How a nanobody can hold a lysine-rich, greasy patch on a helix-turn-helix domain

How does a small binder grip a surface that is oily and strongly charged at once? That is the problem posed here by a helix-turn-helix type 11 domain-containing protein from Hominifimenecus microfluidus. Helix-turn-helix domains are best known for binding DNA. The patch in question mixes lysines and an arginine with leucines, an isoleucine and a tyrosine, so a binder must pair charges without giving up greasy contact. All structures and binding outcomes described here are computed predictions; none has been measured.

The target's sequence is: MIDKDILKHIPYGRKNAKSRFAIAAEIGITERAFRSAIERLNKSGEILVIADQKAGGYFIPKLPEDRAYKEAYLRQGWSRVKEESKKLRAMAPERYAKKSKEVPGQLTLDLEGGANG

The binder is a nanobody, a single antibody domain that reaches its target mainly through three loops, CDR1, CDR2 and CDR3. The starting sequence is: QVQLQESGGGLVQAGGSLRLSCKASGITFSSYITTWYRQAPGKERELVALIDGLGVTHTVDSVKGRFTISRDNVQNTVYLEMNNLKPEDTAVYYCNADHAFTLLEYWGQGTQVTVSS

Modelled complex:
């Protein structure tokens, strides 16, 4: 099954969202195969497929109709990236620096050098 | 500067054919969901057909079998082949580009299609 063939069954627009059960039945694949295909499509960097139970399932957001929803979705995604970056910076600087001696000329991460000068 | 330029509209007899073009500058269509909308006088703008960055197409039921959307990545142009035209297809046709992973959205100026009976 080619992932692009699965994409033909995914509706455009939040108002048209369709359950994973309905889509998988239309194609004749398992729910697990469907979820795996969606994950690969989203990792492709060329199409965004959203799963939202409140909307009724799966859809591809379409502007202009879904602008407010898409904005909130993207903002939430970037907020998670920002929080993970904070955790990695908090974990890294002293413990990594003390475990291995700094080598002259080696690139070091300035995880706490963002203090406003 | 991003610009979408539609062309290929005109006056045609019922049963006739037209090919609309939407040429982009400043963006590459392969990263966008490209959509033809149309708007008849006194009516709301409606989606007619779209093609996504992976080349998957969708066409609304009222024009399915008569209209075909396609993309030429070398010419950076999206086409709408319109066959067996009917008076109810009379409208201004607009090209829309909607980026998959951001809020970037662009519109063309529109091209008039008039189908005489």
């Amino acid at each position: 099954m080619i992932d692009k063939d699965i994409l033909k069954h995914i509706p455009y627009g939040r108002k048209n969202a369709k359950s994973r059960f309905a889509i998988a039945a239309e194609i004749g694949i398992t729910e697990r195969a469907f979820r795996s295909a969606i994950e690969r499509l989203n990792k492709s960097g060329e199409i965004l497929v959203i799963a939202d139970q409140k909307a009724g399932g799966y859809f591809i957001p379409k502007l202009p109709e879904d602008r407010a929803y898409k904005e909130a979705y993207l903002r939430q995604g970037w907020s998670r990236v920002k929080e993970e970056s904070k955790k990695l910076r908090a974990m890294a600087p002293e413990r990594y620096a003390k475990k291995s001696k700094e080598v002259p000329g080696q690139l070091t991460l300035d995880l706490e050098g963002g203090a406003n000068g | 500067q991003v610009q979408l330029q539609e062309s290929g509209g005109g006056l045609v007899q019922a049963g006739g054919s037209l090919r609309l073009s939407c040429k982009a500058s400043g963006i590459t269509f392969s990263s966008y969901i490209t959509t033809w909308y149309r708007q008849a006088p006194g009516k709301e703008r409606e989606l007619v057909a779209l093609i996504d960055g992976l080349g998957v197409t969708h066409t609304v039921d009222s024009v399915k079998g008569r209209f075909t959307i396609s993309r030429d990545n070398v010419q950076n142009t999206v086409y709408l082949e319109m066959n067996n035209l009917k008076p109810e297809d009379t409208a201004v046709y607009y090209c829309n580009a909607d980026h998959a992973f951001t809020l970037l959205e662009y519109w063309g100026q529109g091209t008039q299609v008039t189908v005489s009976s």

Residues are numbered sequentially along each chain as shown, not by an antibody scheme. In the starting model, CDR1 and CDR2 lie over the target's Tyr12, Ile47 and Lys62, and over its first helix at Lys4, Leu7 and Lys8. CDR3 runs along the loop from Gly45 to Leu48 and the helix carrying Arg67, Lys70, Glu71 and Leu74. This start is the first incumbent, the design that each new one must beat.

What happens when two loop residues become isoleucine together, Leu50 to Ile in CDR2 and Asp98 to Ile in CDR3? The pair is predicted to be strongly damaging, and the incumbent stays. Before the change, the binder's Leu50 rests against the target's Tyr12, while Asp98 forms salt bridges with Lys62 and Lys70 and its side chain hydrogen-bonds to the backbone of Leu63. The altered complex is not modelled with confidence, so its new contacts cannot be read. Isoleucine has no charge to offer two lysines, which may be part of the reason, but this design cannot divide the blame.

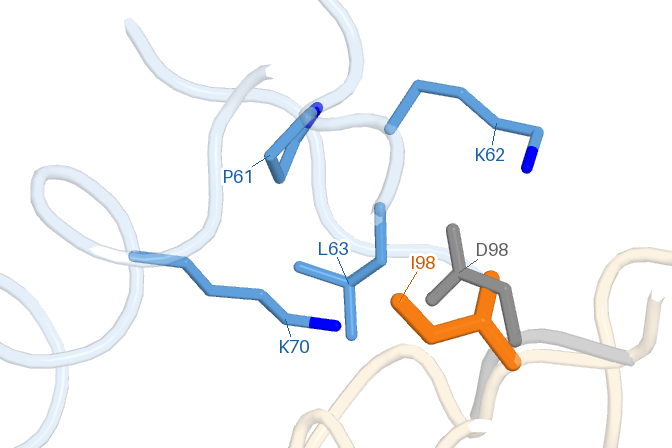
Close-up of Asp98 to Ile, with the variant laid onto the earlier design's pose: old side chain gray, new one orange, and target residues Lys62, Leu63 and Lys70 in blue. Throughout, dashed lines are the polar contacts of just the one model drawn; the description keeps to bonds found in a majority of the models.

What if only the CDR3 position changes, Asp98 to Leu? Computed binding again goes down by a large margin, and the substitution is dropped. Here Leu50 is untouched, so the loss belongs to position 98 alone. No reliable pose emerges for the variant. The likely reason is that leucine, though it could suit the greasy side of Leu63, leaves Lys62 and Lys70 without their negative partner.

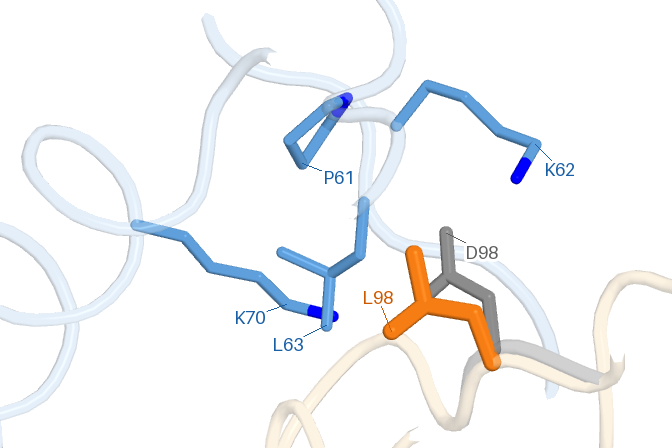
Close-up of Asp98 to Leu, laid onto the earlier design's pose, with the target's Lys62, Leu63 and Lys70.

Further along CDR3, how does the interface respond to Thr102 to Asn together with Leu104 to Ile? The pair is predicted to be tolerated: the score hardly moves, and the incumbent is kept. Residue 102 hydrogen-bonds to the target's Lys70 through its own backbone, before and after, and residue 104 only grazes Leu63 in both models. Some neighbours shift, with Ala100 gaining contacts to Ile47 and Leu48 while Ile33 and Leu54 lose some. A side chain that does little at the interface can plausibly be exchanged at little cost.

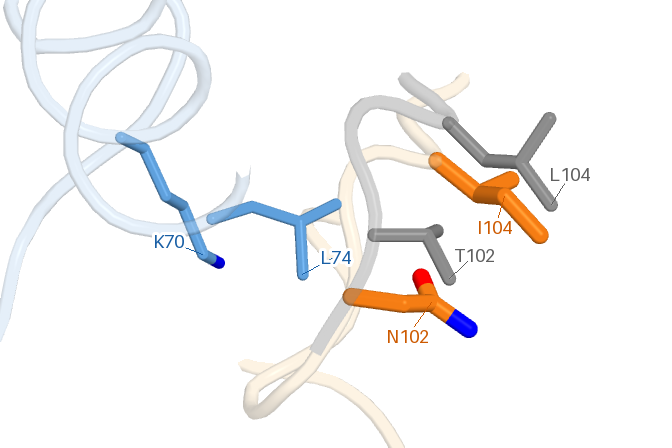
Close-up of Thr102 to Asn and Leu104 to Ile, with the target's Lys70 and Leu74.

Can the binder take Ile33 to Trp in CDR1 alongside Glu105 to Leu in CDR3? By the score this design is far inferior, so neither substitution is carried forward. In the incumbent, Ile33 nestles against Tyr12, Ile47 and Lys62, and Glu105 touches Leu63 and Pro64 while forming a salt bridge with Arg67. The model of the double variant is too uncertain to show what replaces these contacts. Leucine cannot keep the charge pairing with Arg67, and tryptophan is much bulkier than isoleucine; either could contribute, and the pair does not say which.

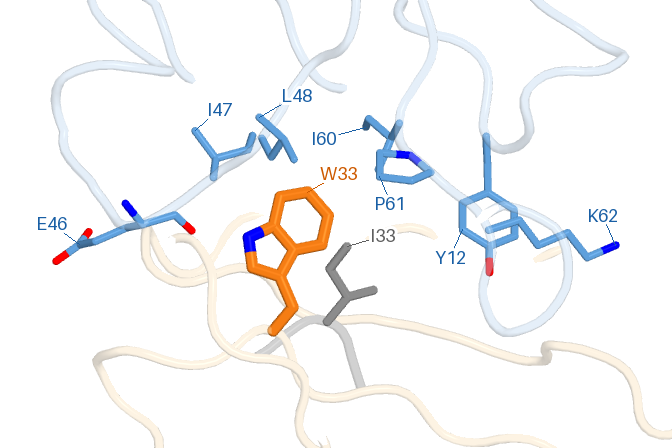
Close-up of Ile33 to Trp, with the target's Tyr12, Ile47 and Lys62 among the residues drawn.

What do two valines do in CDR3, at Ala100 and Thr102? Ala100 to Val with Thr102 to Val is predicted to be heavily damaging, and the incumbent stands. Both original residues hydrogen-bond to Lys70 through their backbones, so the valines do not remove the bonding groups themselves. The variant's pose is unreliable, and its contacts give no direct explanation. Added bulk at position 100 is one possible cause, though the two changes are not separated.

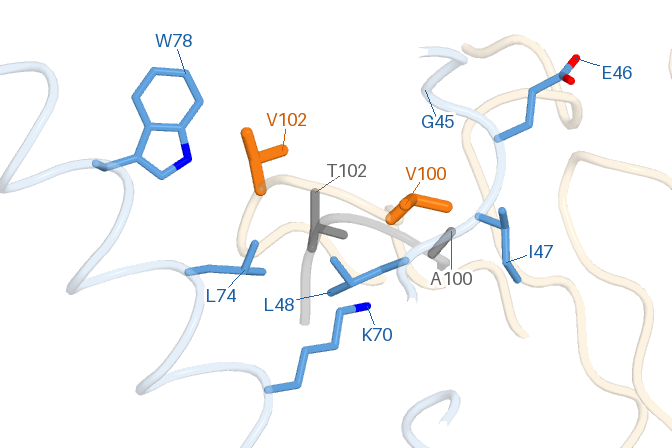
Close-up of Ala100 to Val and Thr102 to Val, with the target's Ile47, Leu48 and Lys70 among the residues drawn.

Does a longer acid serve at position 98, with Asp98 to Glu? The modelled interaction gets weaker, plainly but not as drastically as with leucine, and aspartate remains. Glutamate keeps the salt bridge with Lys62, the hydrogen bond to the backbone of Leu63 and the contact with Leu63's side chain. It loses the salt bridge with Lys70, and nearby Thr35 and Asn96 lose their hydrogen bonds to Lys62. The charge is the same, so the extra length is the probable culprit.

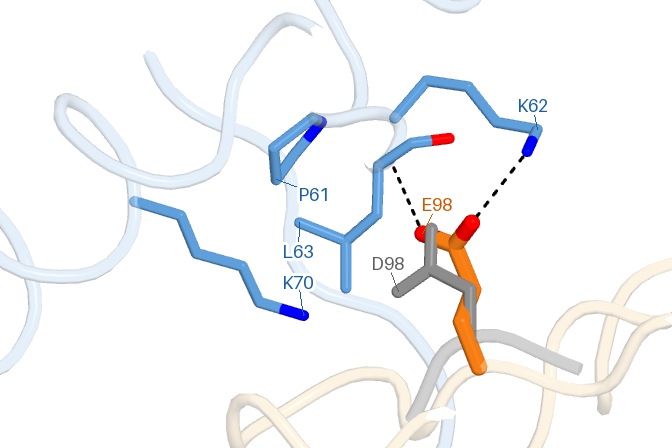
Close-up of Asp98 to Glu, with the target's Pro61, Lys62, Leu63 and Lys70.

In CDR2, what follows from Asp52 to Asn? It is predicted to be advantageous, and the new design becomes the incumbent, carrying Asn52 forward. The listed contacts hardly change: residue 52 hydrogen-bonds to Tyr12 and touches Ile47 in both models, and Leu54 gains contact with Lys4. One reading is that the aspartate's charge had no positive partner in the model, so a neutral side chain of similar size keeps the useful contacts without it. The contacts alone do not prove this.

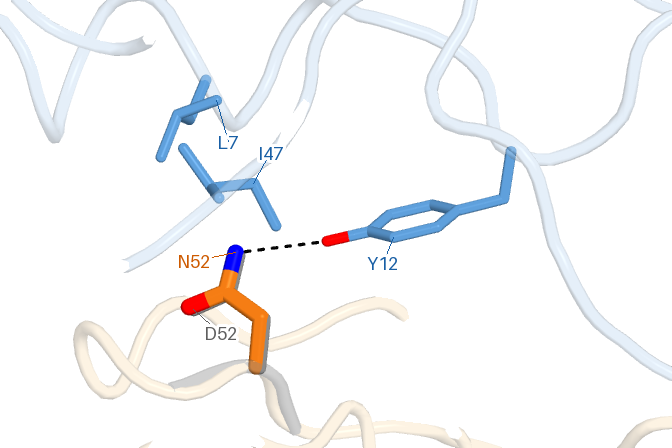
Close-up of Asp52 to Asn, with the target's Leu7, Tyr12 and Ile47.

How does the new incumbent respond to a large aromatic ring in CDR3, Ala100 to Trp? Computed binding drops steeply, and alanine stays. Alanine's recorded contact is a backbone hydrogen bond to Lys70, in a stretch of the loop close to Ile47 and Leu48. With tryptophan the complex can no longer be placed confidently. Since this substitution stands alone, the loss belongs to it, and sheer size is the simplest explanation.

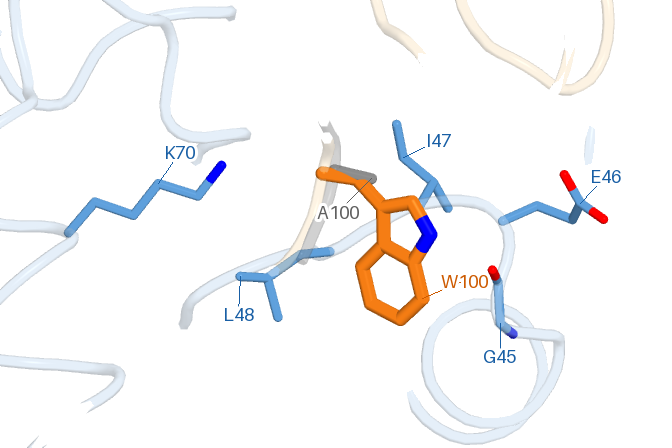
Close-up of Ala100 to Trp, laid onto the earlier design's pose, with the target's Glu46, Ile47, Leu48 and Lys70 among the residues drawn.

What if CDR1 gains an acid while CDR3 loses one, through Ser30 to Asp and Glu105 to Met? This design is predicted to be much inferior, and the incumbent is unchanged. Ser30 only brushes the target's Glu46 to begin with, and Asp30 has no lasting contact. Met105 gives up the salt bridge with Arg67 and most of the contact with Leu63 and Pro64. Elsewhere, Tyr37 loses its hydrogen bonds to Lys62 and Glu65, and Asp98 loses its bond to the backbone of Leu63. Uncharged methionine cannot replace glutamate opposite an arginine, which may matter most, but the two changes were made together.

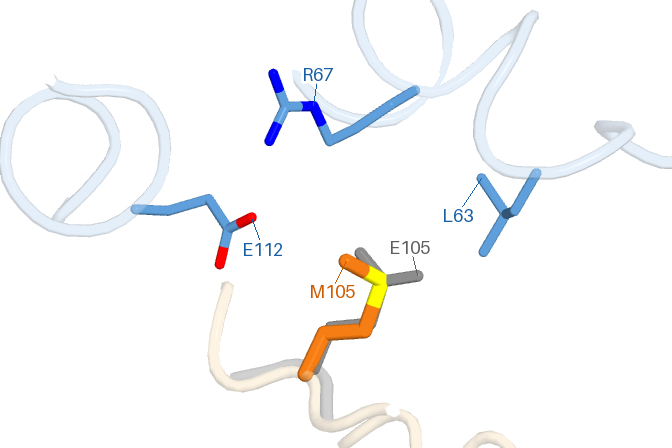
Close-up of Glu105 to Met, with the old binder laid onto the new pose and the target's Leu63, Arg67 and Glu112 shown.

And if Ser30 to Asp is joined instead by Leu103 to Phe? The pair is strongly damaging by prediction, so both changes are set aside. Leu103 packs against Lys70, Glu71 and Leu74, and its backbone hydrogen-bonds to Arg67. No trustworthy pose is available for the variant. Phenylalanine is still greasy, so loss of oiliness is not the issue at 103; its larger, flat ring may fit less well, although Asp30 could share the blame.

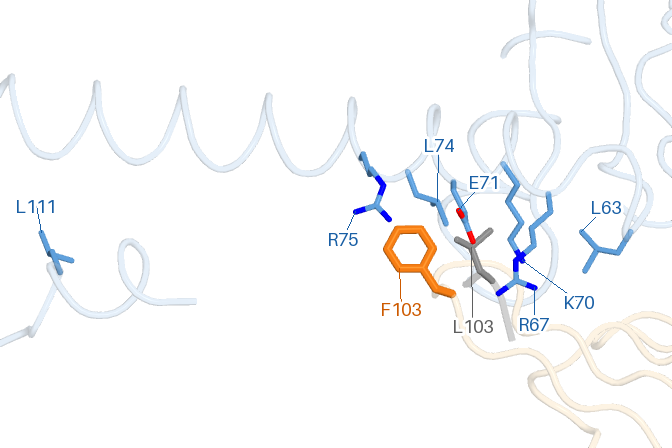
Close-up of Leu103 to Phe, with the target's Arg67, Lys70, Glu71 and Leu74 among the residues drawn.

What comes of stiffening CDR2 with Gly53 to Pro while adding a small hydroxyl in CDR3 with Ala100 to Ser? The modelled interaction gets stronger, and both substitutions join the incumbent. Gly53 barely meets Glu46, whereas Pro53 rests against it. Ser100 keeps the backbone hydrogen bond to Lys70, and its side chain adds one to the backbone of Leu48 as well as contact with Ile47. In exchange, Ile33 and Leu54 both lose contact with Ile47, and Leu54 also leaves Lys4. Serine's small polar side chain offers a plausible reason for part of the gain, but the pair does not show how much each change contributes.

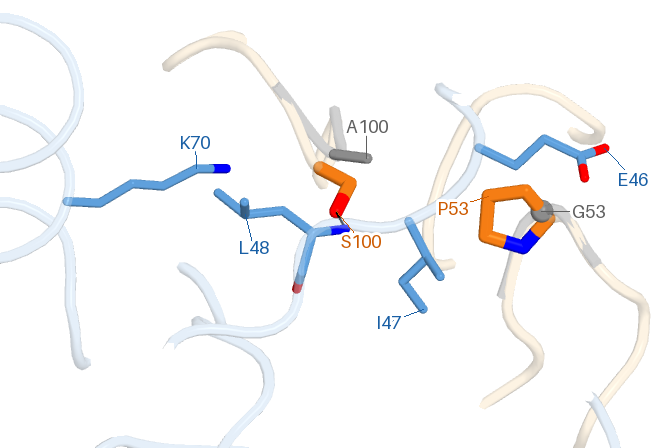
Close-up of Gly53 to Pro and Ala100 to Ser, with the target's Glu46, Ile47, Leu48 and Lys70.

How does this incumbent take Thr102 to Asn with Leu103 to Tyr? Computed binding falls sharply, and the previous residues are retained. Thr102 contributes its backbone bond to Lys70, and Leu103 its packing on Lys70, Glu71 and Leu74. The new complex is not confidently modelled. Asn102 was tolerated earlier beside Ile104, so the larger, more polar tyrosine is the likelier source of trouble, although the surroundings have changed since then.

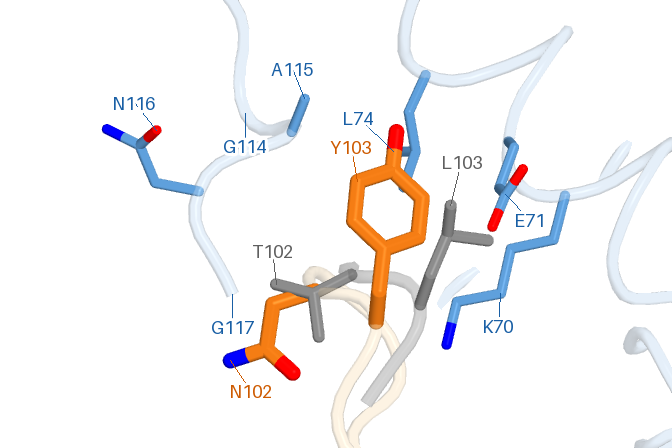
Close-up of Thr102 to Asn and Leu103 to Tyr, with the target's Lys70, Glu71 and Leu74 among the residues drawn.

What does Leu50 to Ser do in CDR2? It is predicted to be severely damaging, and leucine is kept. Leu50 lies against the ring of Tyr12, and Ser50 scarcely reaches it. The harm spreads in the model: Asn52 loses its hydrogen bond to Tyr12, Tyr37 loses one to Lys62, and the backbone of Leu54 loses one to Lys4. A small polar side chain likely offers too little greasy surface to the tyrosine.

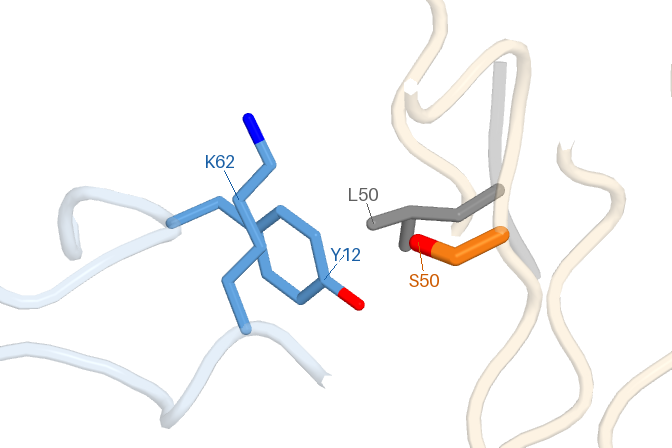
Close-up of Leu50 to Ser, with the target's Tyr12 and Lys62.

Back at position 100, what happens with Ser100 to Met? The score puts this design far behind, and serine remains. Met100 loses the contact with Ile47 and the hydrogen bonds to Leu48 and Lys70, keeping only a faint touch on Leu74. Methionine is longer than serine and has no hydroxyl, and both differences could count against it.

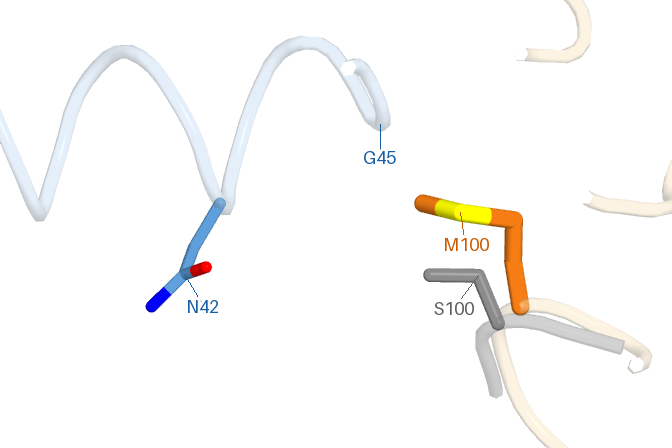
Close-up of Ser100 to Met, with the old binder laid onto the new pose and the target's Asn42 and Gly45 shown.

Can a smaller, more polar residue do the work next to Arg67 and Leu74, with Leu103 to Thr? It is inferior by the score, a plain loss rather than a collapse, and leucine stays. Thr103 still touches Glu71 but loses Lys70, Leu74 and the backbone bond to Arg67. Ile33 trades Tyr12 and Lys62 for Ile47, Thr35 leaves Lys62, and the binder's Leu47 and Phe101 pick up Lys62 and Asn42. Threonine presumably has too little greasy surface to cover what leucine covers.

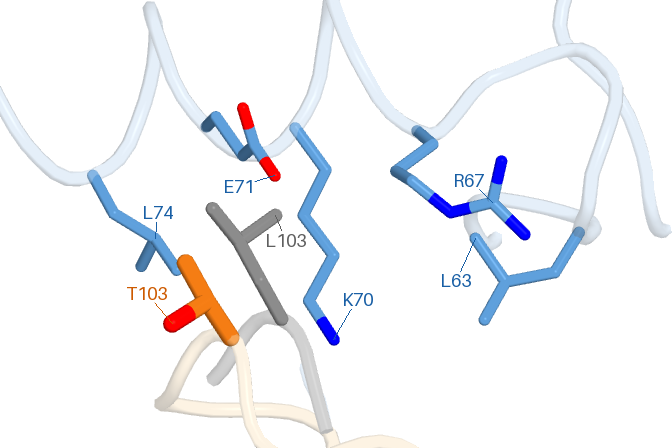
Close-up of Leu103 to Thr, with the target's Arg67, Lys70, Glu71 and Leu74 among the residues drawn.

At the start of CDR3, what is the effect of Asn96 to Met? The substitution is predicted to be damaging to a moderate degree, so asparagine is retained. Asn96 hydrogen-bonds to Lys62; Met96 packs on Leu63 instead. The same reshuffling of Ile33, Thr35, Leu47 and Phe101 appears as with Thr103. Methionine cannot make the polar contact with the lysine, and the new greasy one does not seem to compensate.

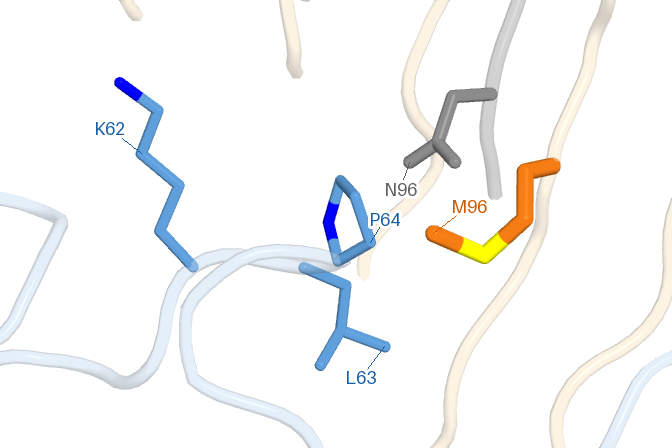
Close-up of Asn96 to Met, with the target's Lys62, Leu63 and Pro64.

Would a side chain with both a ring and a hydroxyl suit position 100, as in Ser100 to Tyr? Computed binding goes down by a wide margin, and the incumbent holds. Ser100's contacts with Ile47, Leu48 and Lys70 have no readable counterpart, because the variant's pose is uncertain. Tyrosine has a hydroxyl too, so a missing polar group is not an adequate explanation; its size is the better guess.

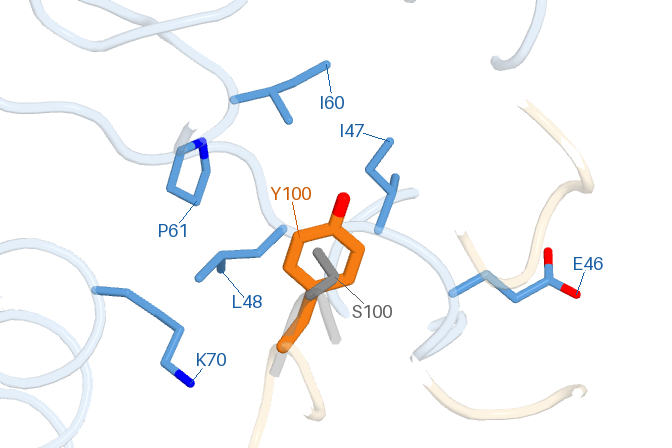
Close-up of Ser100 to Tyr, with the target's Glu46, Ile47, Leu48 and Lys70 among the residues drawn.

Finally, what does Ile33 to Thr do in CDR1? The modelled interaction gets weaker, clearly though not drastically, and isoleucine is kept. Ile33 packs on Tyr12 and Lys62; Thr33 only skims Tyr12. Leu54 gains contact with Lys4, but Asp98 loses its hydrogen bond to the backbone of Leu63, and Ser100 switches its own from the backbone of Leu48 to that of Glu46. The likeliest reason is that threonine is less greasy and covers less of the tyrosine.

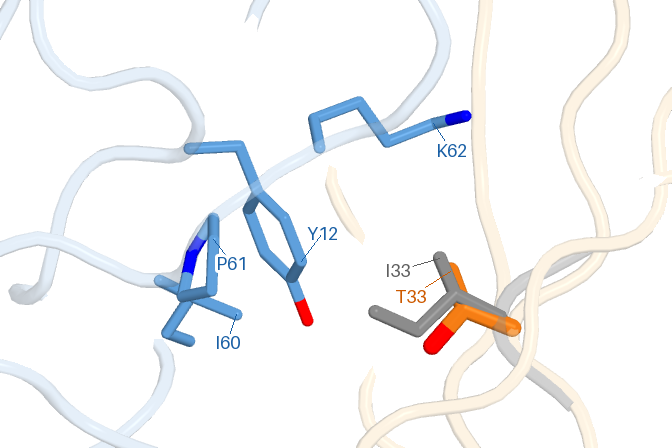
Close-up of Ile33 to Thr, with the target's Tyr12, Ile60, Pro61 and Lys62.

Which design is best overall? It is the one carrying Asp52 to Asn, Gly53 to Pro and Ala100 to Ser, and it is predicted to bind far better than the start. Its sequence is: QVQLQESGGGLVQAGGSLRLSCKASGITFSSYITTWYRQAPGKERELVALINPLGVTHTVDSVKGRFTISRDNVQNTVYLEMNNLKPEDTAVYYCNADHSFTLLEYWGQGTQVTVSS

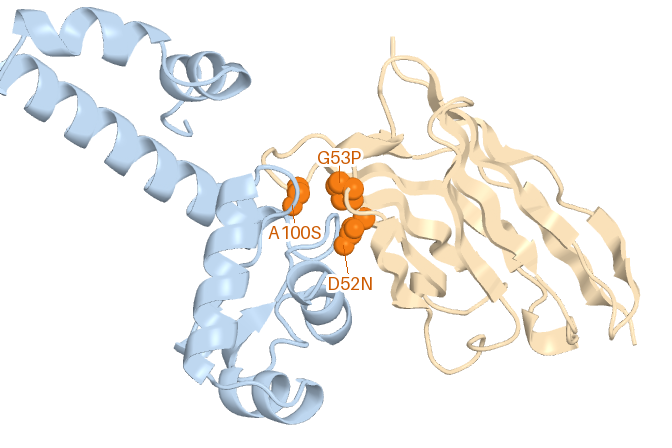
The whole final complex, with the target pale blue, the binder pale orange, and the side chains that differ from the start shown as orange spheres.

So what does this target want from a binder? The predictions favor a compact acid at position 98, facing Lys62 and Lys70: leucine fails badly there, and even glutamate falls short. They also favor asparagine at 96, which reaches Lys62. Greasy side chains suit the ground around Tyr12, with leucine at 50 and isoleucine at 33, and leucine suits 103, beside Lys70, Glu71 and Leu74. Threonine is worse at both 33 and 103, while the aromatic replacements at those positions did very badly but always in company, so the case against them is less certain.

At position 52, a neutral asparagine is preferred to aspartate. At 100, the predictions favor something small: tryptophan, methionine and tyrosine each fail on their own, and valine fails in a pair. Serine there and proline at 53 arrived together, so their separate worth is unknown. Glutamate at 105 looks useful opposite Arg67, but both of its replacements were also tested alongside other changes. Position 102 seems more forgiving, since it works through its backbone, though only asparagine beside Ile104 was tolerated. The main things to avoid are stripping away the negative charge that meets the lysines, putting small polar residues where Tyr12 needs greasy cover, and crowding the loop at position 100.